The target is a polyketide cyclase from an Actinomycetes bacterium.

Target sequence: MNLNHYEFHSAWSIDAVPGELFDALNDVMRYPLWWPEIKEVVDLGGEGHLIVARSLLPYNLRFESRPGVVDREAGILETIMTGDLEGYSRWKLSPEGIGTRVVFEERVDANKKLLRRLALVGRPLFIANHSLMMHRARRGMTVYMAGWSAARGGDR

Starting binder sequence: MAYDFLLSEDGLSDDDRARLLRKGRRGVESGDSDDARMAGAMAYSFAVNTSPDITADERRYLRRARRVFRELYEKEAGDDDDDDFFDLD

All structures and effects on binding described here are a model's estimates, not measurements.

## Variant 1

Binder tyrosine 73, which rests against target Leu114, is mutated to methionine. The predicted effect on binding, judged against the starting design, is a large reduction. No reliable binding arrangement emerges, suggesting that a flexible chain cannot replace the broad ring beside this leucine.

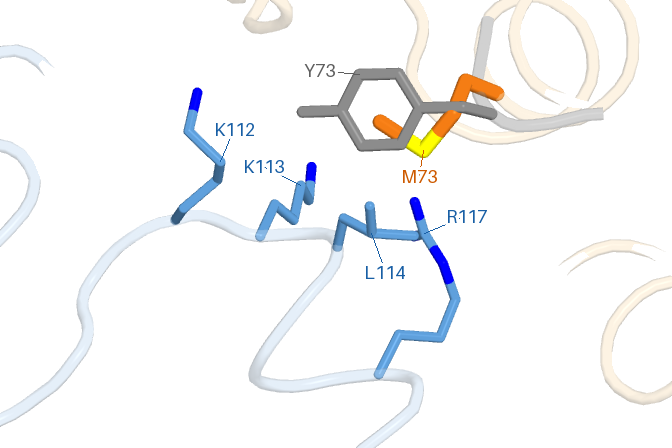
Tyrosine 73 to methionine near target Leu114 and Arg117, with the old side chain gray, the new one orange and target residues blue. Here and below, any dashes link polar atoms that lie close in one sampled model; the discussion ignores those that don't recur across predictions.

## Variant 2

The mutations are alanine 39 to leucine, asparagine 49 to serine and alanine 77 to leucine. Ala39 touches target Val121, Asn49 hydrogen-bonds to the target Leu56 backbone, and Ala77 has no stable partner. The variant is modelled as roughly equivalent to the starting design. It docks differently, with Leu39 against target Leu56 and Leu77 against target His135, so it says little about the original site.

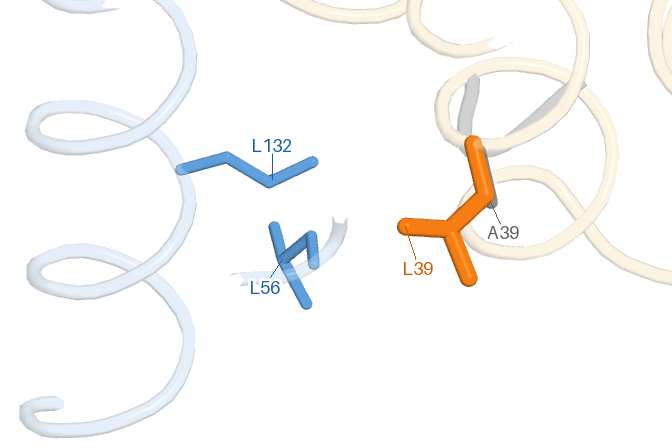
Alanine 39 to leucine, with target Leu56 and Leu132.

## Variant 3

Serine 45, hydrogen-bonded to the target Leu56 backbone, is mutated to lysine. Bearing this substitution, the binder is predicted to bind more strongly. Lys45 keeps the bond and reaches target Pro58, and its long aliphatic stem probably supplies the benefit, although binder Asn49 loses its hydrogen bond. This variant becomes the running best.

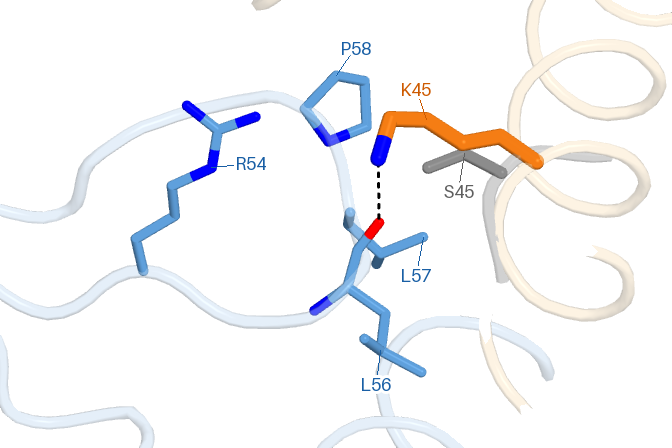
Serine 45 to lysine, with target Leu56, Leu57 and Pro58.

## Variant 4

The mutations are glutamate 9 to threonine, phenylalanine 46 to asparagine and glutamate 76 to aspartate. The glutamates form salt bridges with target Arg138 and Arg117, respectively, while Phe46 sits among target Leu56, Leu57, Leu125 and Leu132. Afterwards, the binder is expected to show a large loss in affinity. No dependable complex is found. A polar amide among leucines is a plausible cause, as is disruption of the salt bridges.

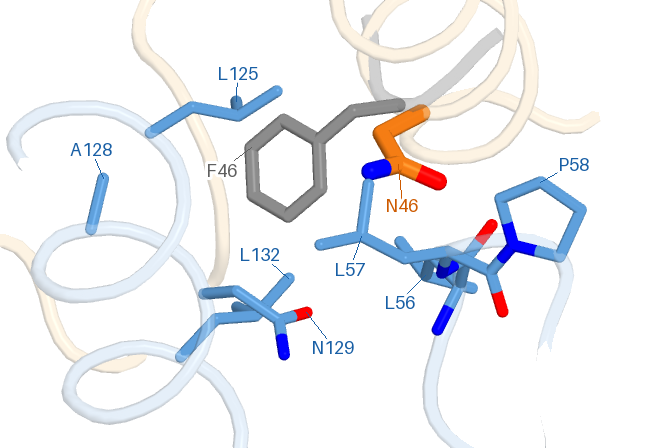
Phenylalanine 46 to asparagine, with target Leu56, Leu57, Leu125 and Leu132.

## Variant 5

The mutations are alanine 43 to proline, phenylalanine 69 to leucine and glutamate 76 to histidine. The original residues meet target Leu125, Leu114 and Arg117, respectively. The computed effect on binding is a large reduction. The binder's placement is uncertain. Proline may distort the second helix, while the other mutations remove a ring and a complementary charge.

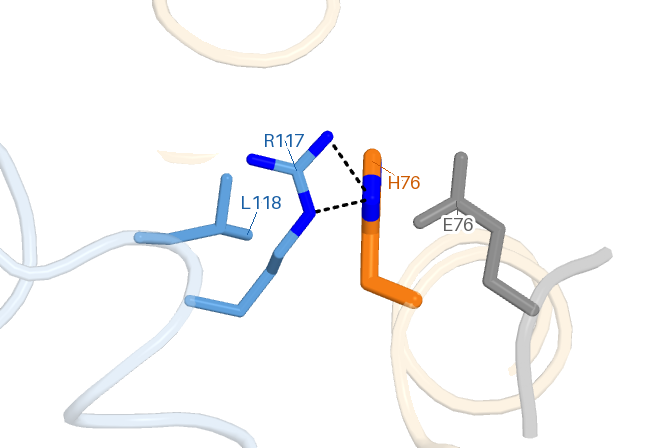
Glutamate 76 to histidine, with target Arg117 and Leu118.

## Variant 6

The mutations are leucine 7 to isoleucine, methionine 38 to phenylalanine and aspartate 82 to glutamate. Leu7 touches target Ser131, Met38 lies against target Arg117 and Leu118, and Asp82 has no stable partner. The variant is modelled as a compromised binder. Ile7 adds target Ala128 and Leu132, and Phe38 exchanges target Arg117 for Leu114. These contacts do not explain the decline.

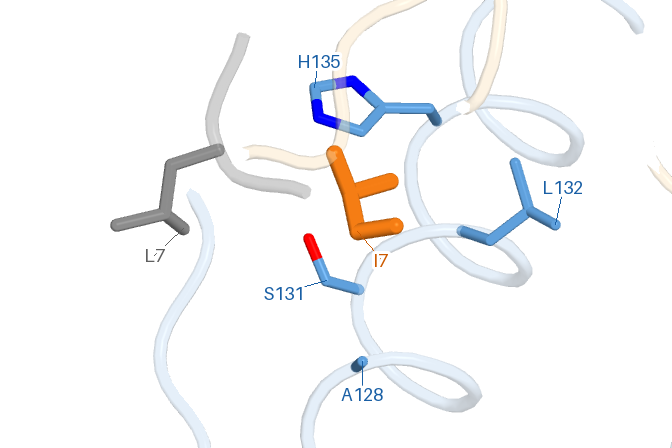
Leucine 7 to isoleucine, with target Ala128, Ser131 and Leu132.

## Variant 7

The mutations are methionine 38 to valine, phenylalanine 46 to threonine and tyrosine 73 to glutamate. The original residues cover target Arg117 and Leu118, the leucine cluster around Leu57, and Leu114, respectively. So substituted, the binder is predicted to bind far less strongly. It finds no convincing position, probably because smaller or polar side chains cover these leucines poorly.

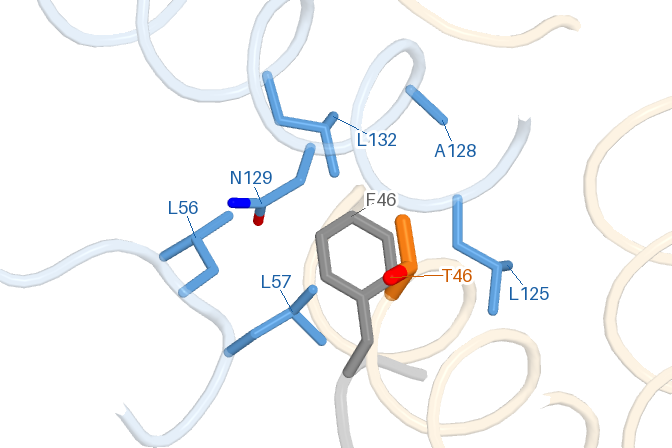
Phenylalanine 46 to threonine, with target Leu56, Leu57, Leu125 and Leu132.

## Variant 8

The mutations are leucine 7 to valine, alanine 77 to phenylalanine and phenylalanine 85 to leucine. Leu7 touches target Ser131, Ala77 has no stable partner, and Phe85 grazes target Pro58. The binder is expected to gain affinity over the running best. Val7 adds target Ala128, Leu132 and a backbone hydrogen bond to His135. Phe77 covers target Lys113, Leu114 and Arg117, and Leu85 meets target Tyr59. Broader nonpolar burial probably helps, though no mutation is isolated. All three are carried forward.

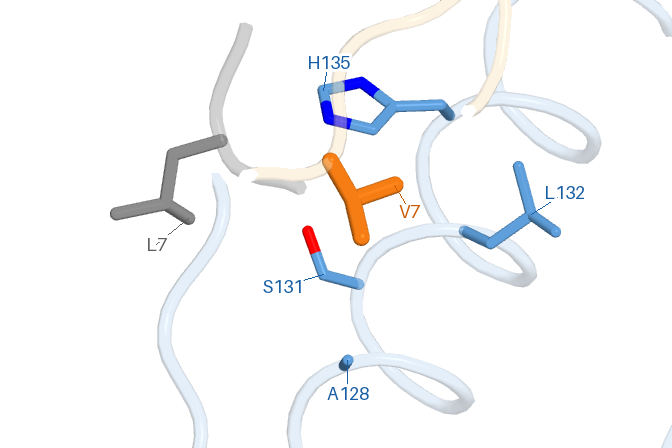
Leucine 7 to valine, with target Ala128, Ser131, Leu132 and His135.

## Variant 9

The mutations are aspartate 35 to phenylalanine, alanine 43 to serine and asparagine 49 to phenylalanine. Asp35 pairs with target Arg117 and touches Leu118, Ala43 grazes target Leu125, and Asn49 touches target Leu56. The predicted effect on binding is about neutral. Each position keeps its neighbours, and added ring surface may offset the lost salt bridge.

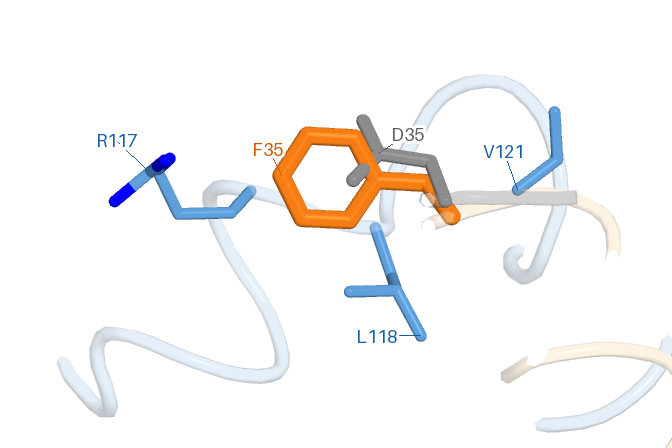
Aspartate 35 to phenylalanine, with target Arg117 and Leu118.

## Variant 10

Lysine 75, which makes no lasting target contact, is mutated to arginine. The variant is modelled as comparable to the running best. Arg75 also stays clear of the target and preserves the charge, which probably explains the tolerance.

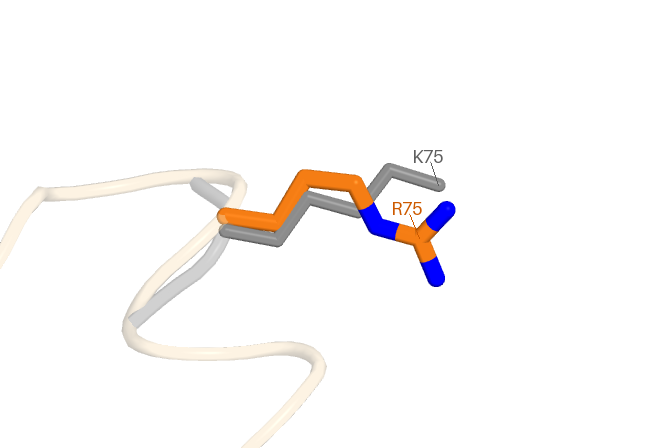
Lysine 75 to arginine, with no target residue close enough to draw.

## Variant 11

The mutations are tyrosine 3 to leucine, valine 7 to threonine and phenylalanine 69 to leucine. Tyr3 brushes target Val121 and Pro124, Val7 lies along target Ala128, Ser131 and Leu132, and Phe69 spans target Pro58 and Leu114. With these substitutions, the binder is predicted to bind far less strongly. Leu3 disengages, Thr7 only skims target Ser131, and Leu69 no longer reaches target Leu114. Binder Glu9 also loses its salt bridge. The thinner coverage may be responsible.

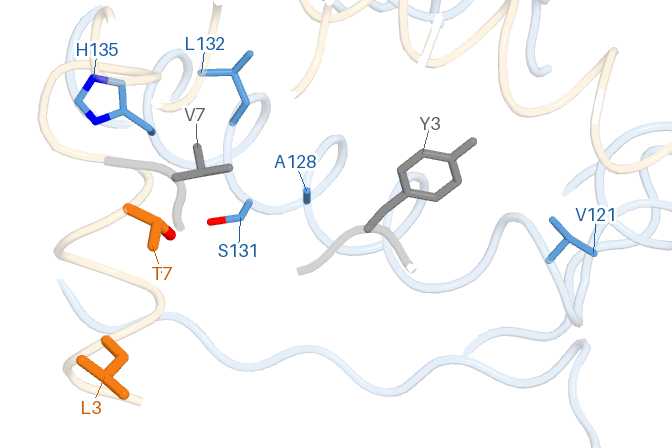
Valine 7 to threonine and tyrosine 3 to leucine, with target Val121, Ser131 and Leu132.

## Variant 12

Alanine 36, which has no stable target partner, is mutated to leucine. The binder is expected to show a large loss in affinity. No reliable complex is obtained, and the earlier contacts offer no explanation.

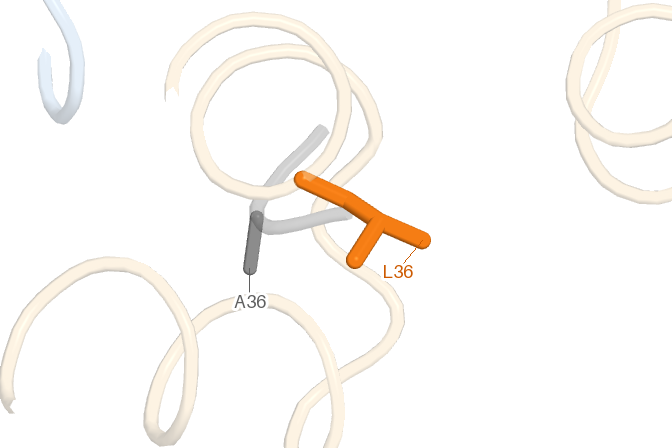
Alanine 36 to leucine, with no target residue close enough to draw.

## Variant 13

Asparagine 49, which touches target Leu56, is mutated to leucine. The computed effect on binding is a reduction. The binder docks differently, with Leu49 against target Val121 and Leu125. In this background, the new nonpolar surface may favor a poorer arrangement.

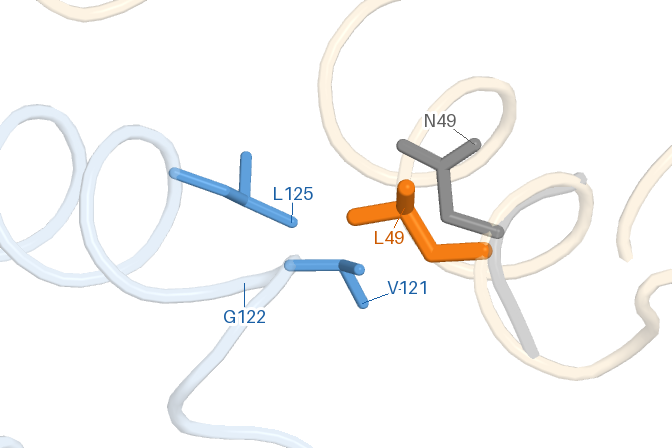
Asparagine 49 to leucine, with target Val121, Gly122 and Leu125.

## Variant 14

The mutations are lysine 45 to isoleucine, phenylalanine 46 to leucine and leucine 85 to tryptophan. Lys45 engages the target Leu56 backbone and Pro58, Phe46 fills the target's leucine cluster, and Leu85 touches target Tyr59. The variant is modelled as a severely compromised binder. It shifts, Ile45 and Trp85 disengage, and Leu46 retains only target Leu57 and Leu125. Hydrophobicity alone seems insufficient without the hydrogen bond and matching shapes.

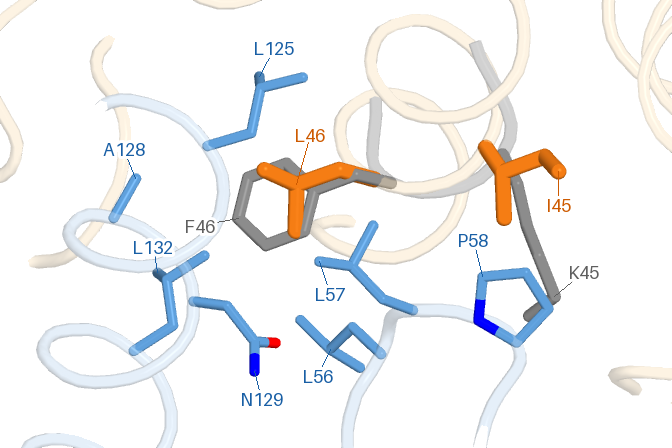
Phenylalanine 46 to leucine and lysine 45 to isoleucine, with target Leu56, Leu57 and Leu125.

## Variant 15

The mutations are alanine 36 to leucine, alanine 39 to valine and asparagine 49 to leucine. Ala36 has no stable partner, Ala39 touches target Val121, and Asn49 touches target Leu56. Bearing these substitutions, the binder is predicted to bind more strongly. Leu36 reaches target Val121, Val39 fits against target Leu118, Val121 and Gly122, and Leu49 stays beside target Leu56. Each leucine was unfavorable alone, so the gain appears to depend on context, perhaps on Val39 seating the helix where the target's glycine leaves room. All three are carried forward.

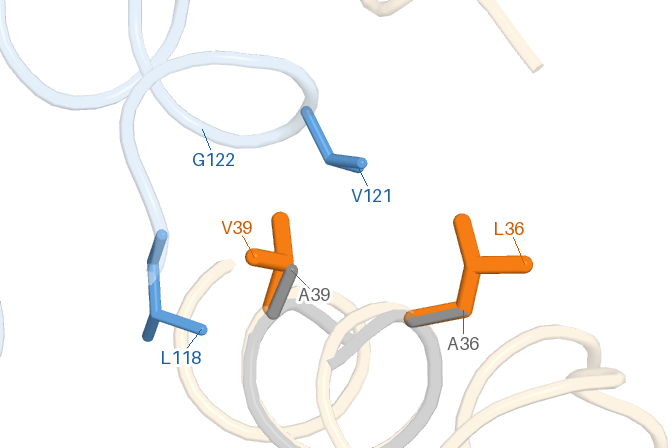
Alanine 39 to valine and alanine 36 to leucine, with target Leu118, Val121 and Gly122.

## Variant 16

The mutations are valine 7 to glycine, methionine 42 to leucine and aspartate 84 to valine. Val7 touches target Ala128 and Leu132, Met42 meets target Pro58, Tyr59 and Phe126, and Asp84 pairs with target Arg62 and Lys112. The expected affinity is near parity with the running best. Gly7 disengages, Leu42 keeps only target Pro58, and Val84 forfeits the salt bridges. New backbone hydrogen bonds from binder Asp82 and Asp83 to target Lys112 and Asn60 may compensate.

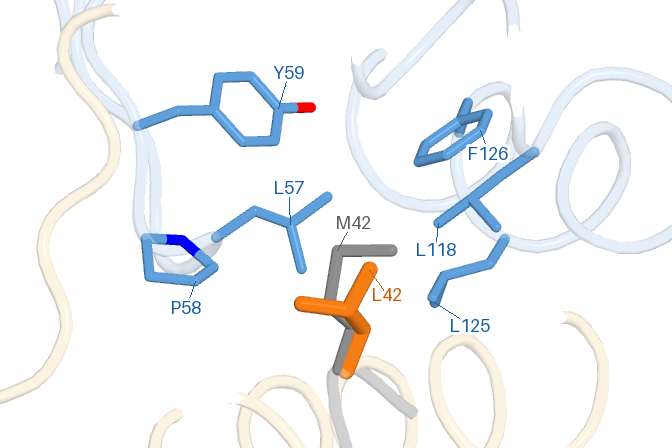
Methionine 42 to leucine, with target Pro58, Tyr59 and Phe126.

## Variant 17

The mutations are aspartate 35 to glutamate, valine 39 to methionine and phenylalanine 46 to methionine. Asp35 pairs with target Arg117, Val39 fits against target Leu118, Val121 and Gly122, and Phe46 fills the target's leucine cluster. The predicted effect on binding is a large reduction. Glu35, Met39 and Met46 lose target Arg117, Leu118 and Ala128, respectively, and binder Glu9 and Asp10 lose their salt bridges. Flexible chains may fit less snugly than the compact valine and rigid ring.

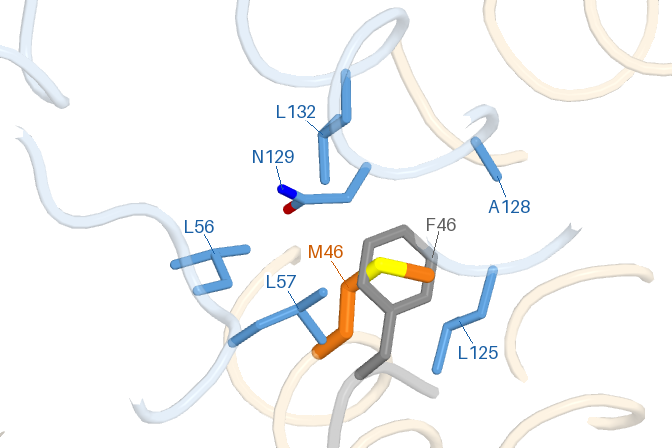
Phenylalanine 46 to methionine, with target Leu56, Leu57, Leu125 and Leu132.

## Final design

Variant 15 is the best overall, with a confidently modelled interface and far stronger predicted binding than the starting design.

Final binder sequence: MAYDFLVSEDGLSDDDRARLLRKGRRGVESGDSDDLRMVGAMAYKFAVLTSPDITADERRYLRRARRVFRELYEKEFGDDDDDDLFDLD

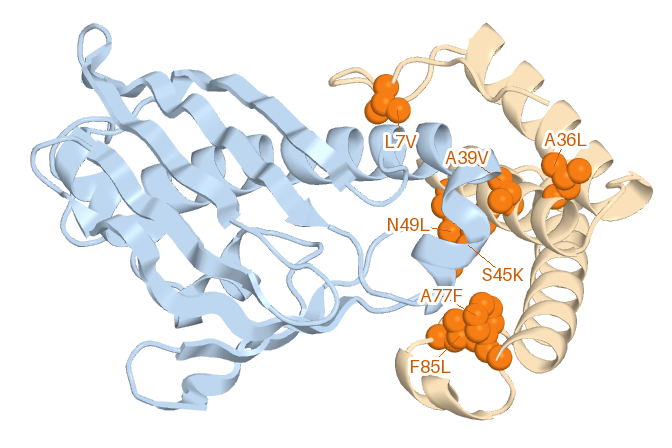
The final complex, with the target pale blue, the binder pale orange and side chains that differ from the start as orange spheres.

The predictions favor a nonpolar core built on the binder's second helix. Phe46 fills the cluster of target Leu56, Leu57, Leu125 and Leu132, and every variant replacing it fares much worse, although always alongside other mutations. Compact Val39 suits the surface around target Gly122, with Leu36 and Leu49 favored only in the combination that includes it. Lys45 supplies both a hydrogen bond to the target Leu56 backbone and nonpolar reach.

Around target Leu114, the predictions favor aromatic rings at binder positions 69, 73 and 77, with the most direct evidence for Tyr73. At the edges, binder Val7 and Leu85 add nonpolar contact, and acidic residues at 9, 10, 35, 76 and 84 complement the target's arginines, though positions 7, 35 and 84 tolerate some replacements. The changes to avoid are smaller, flexible or polar substitutes for the core rings, probably proline within the second helix, and added bulk at 36 or leucine at 49 made in isolation.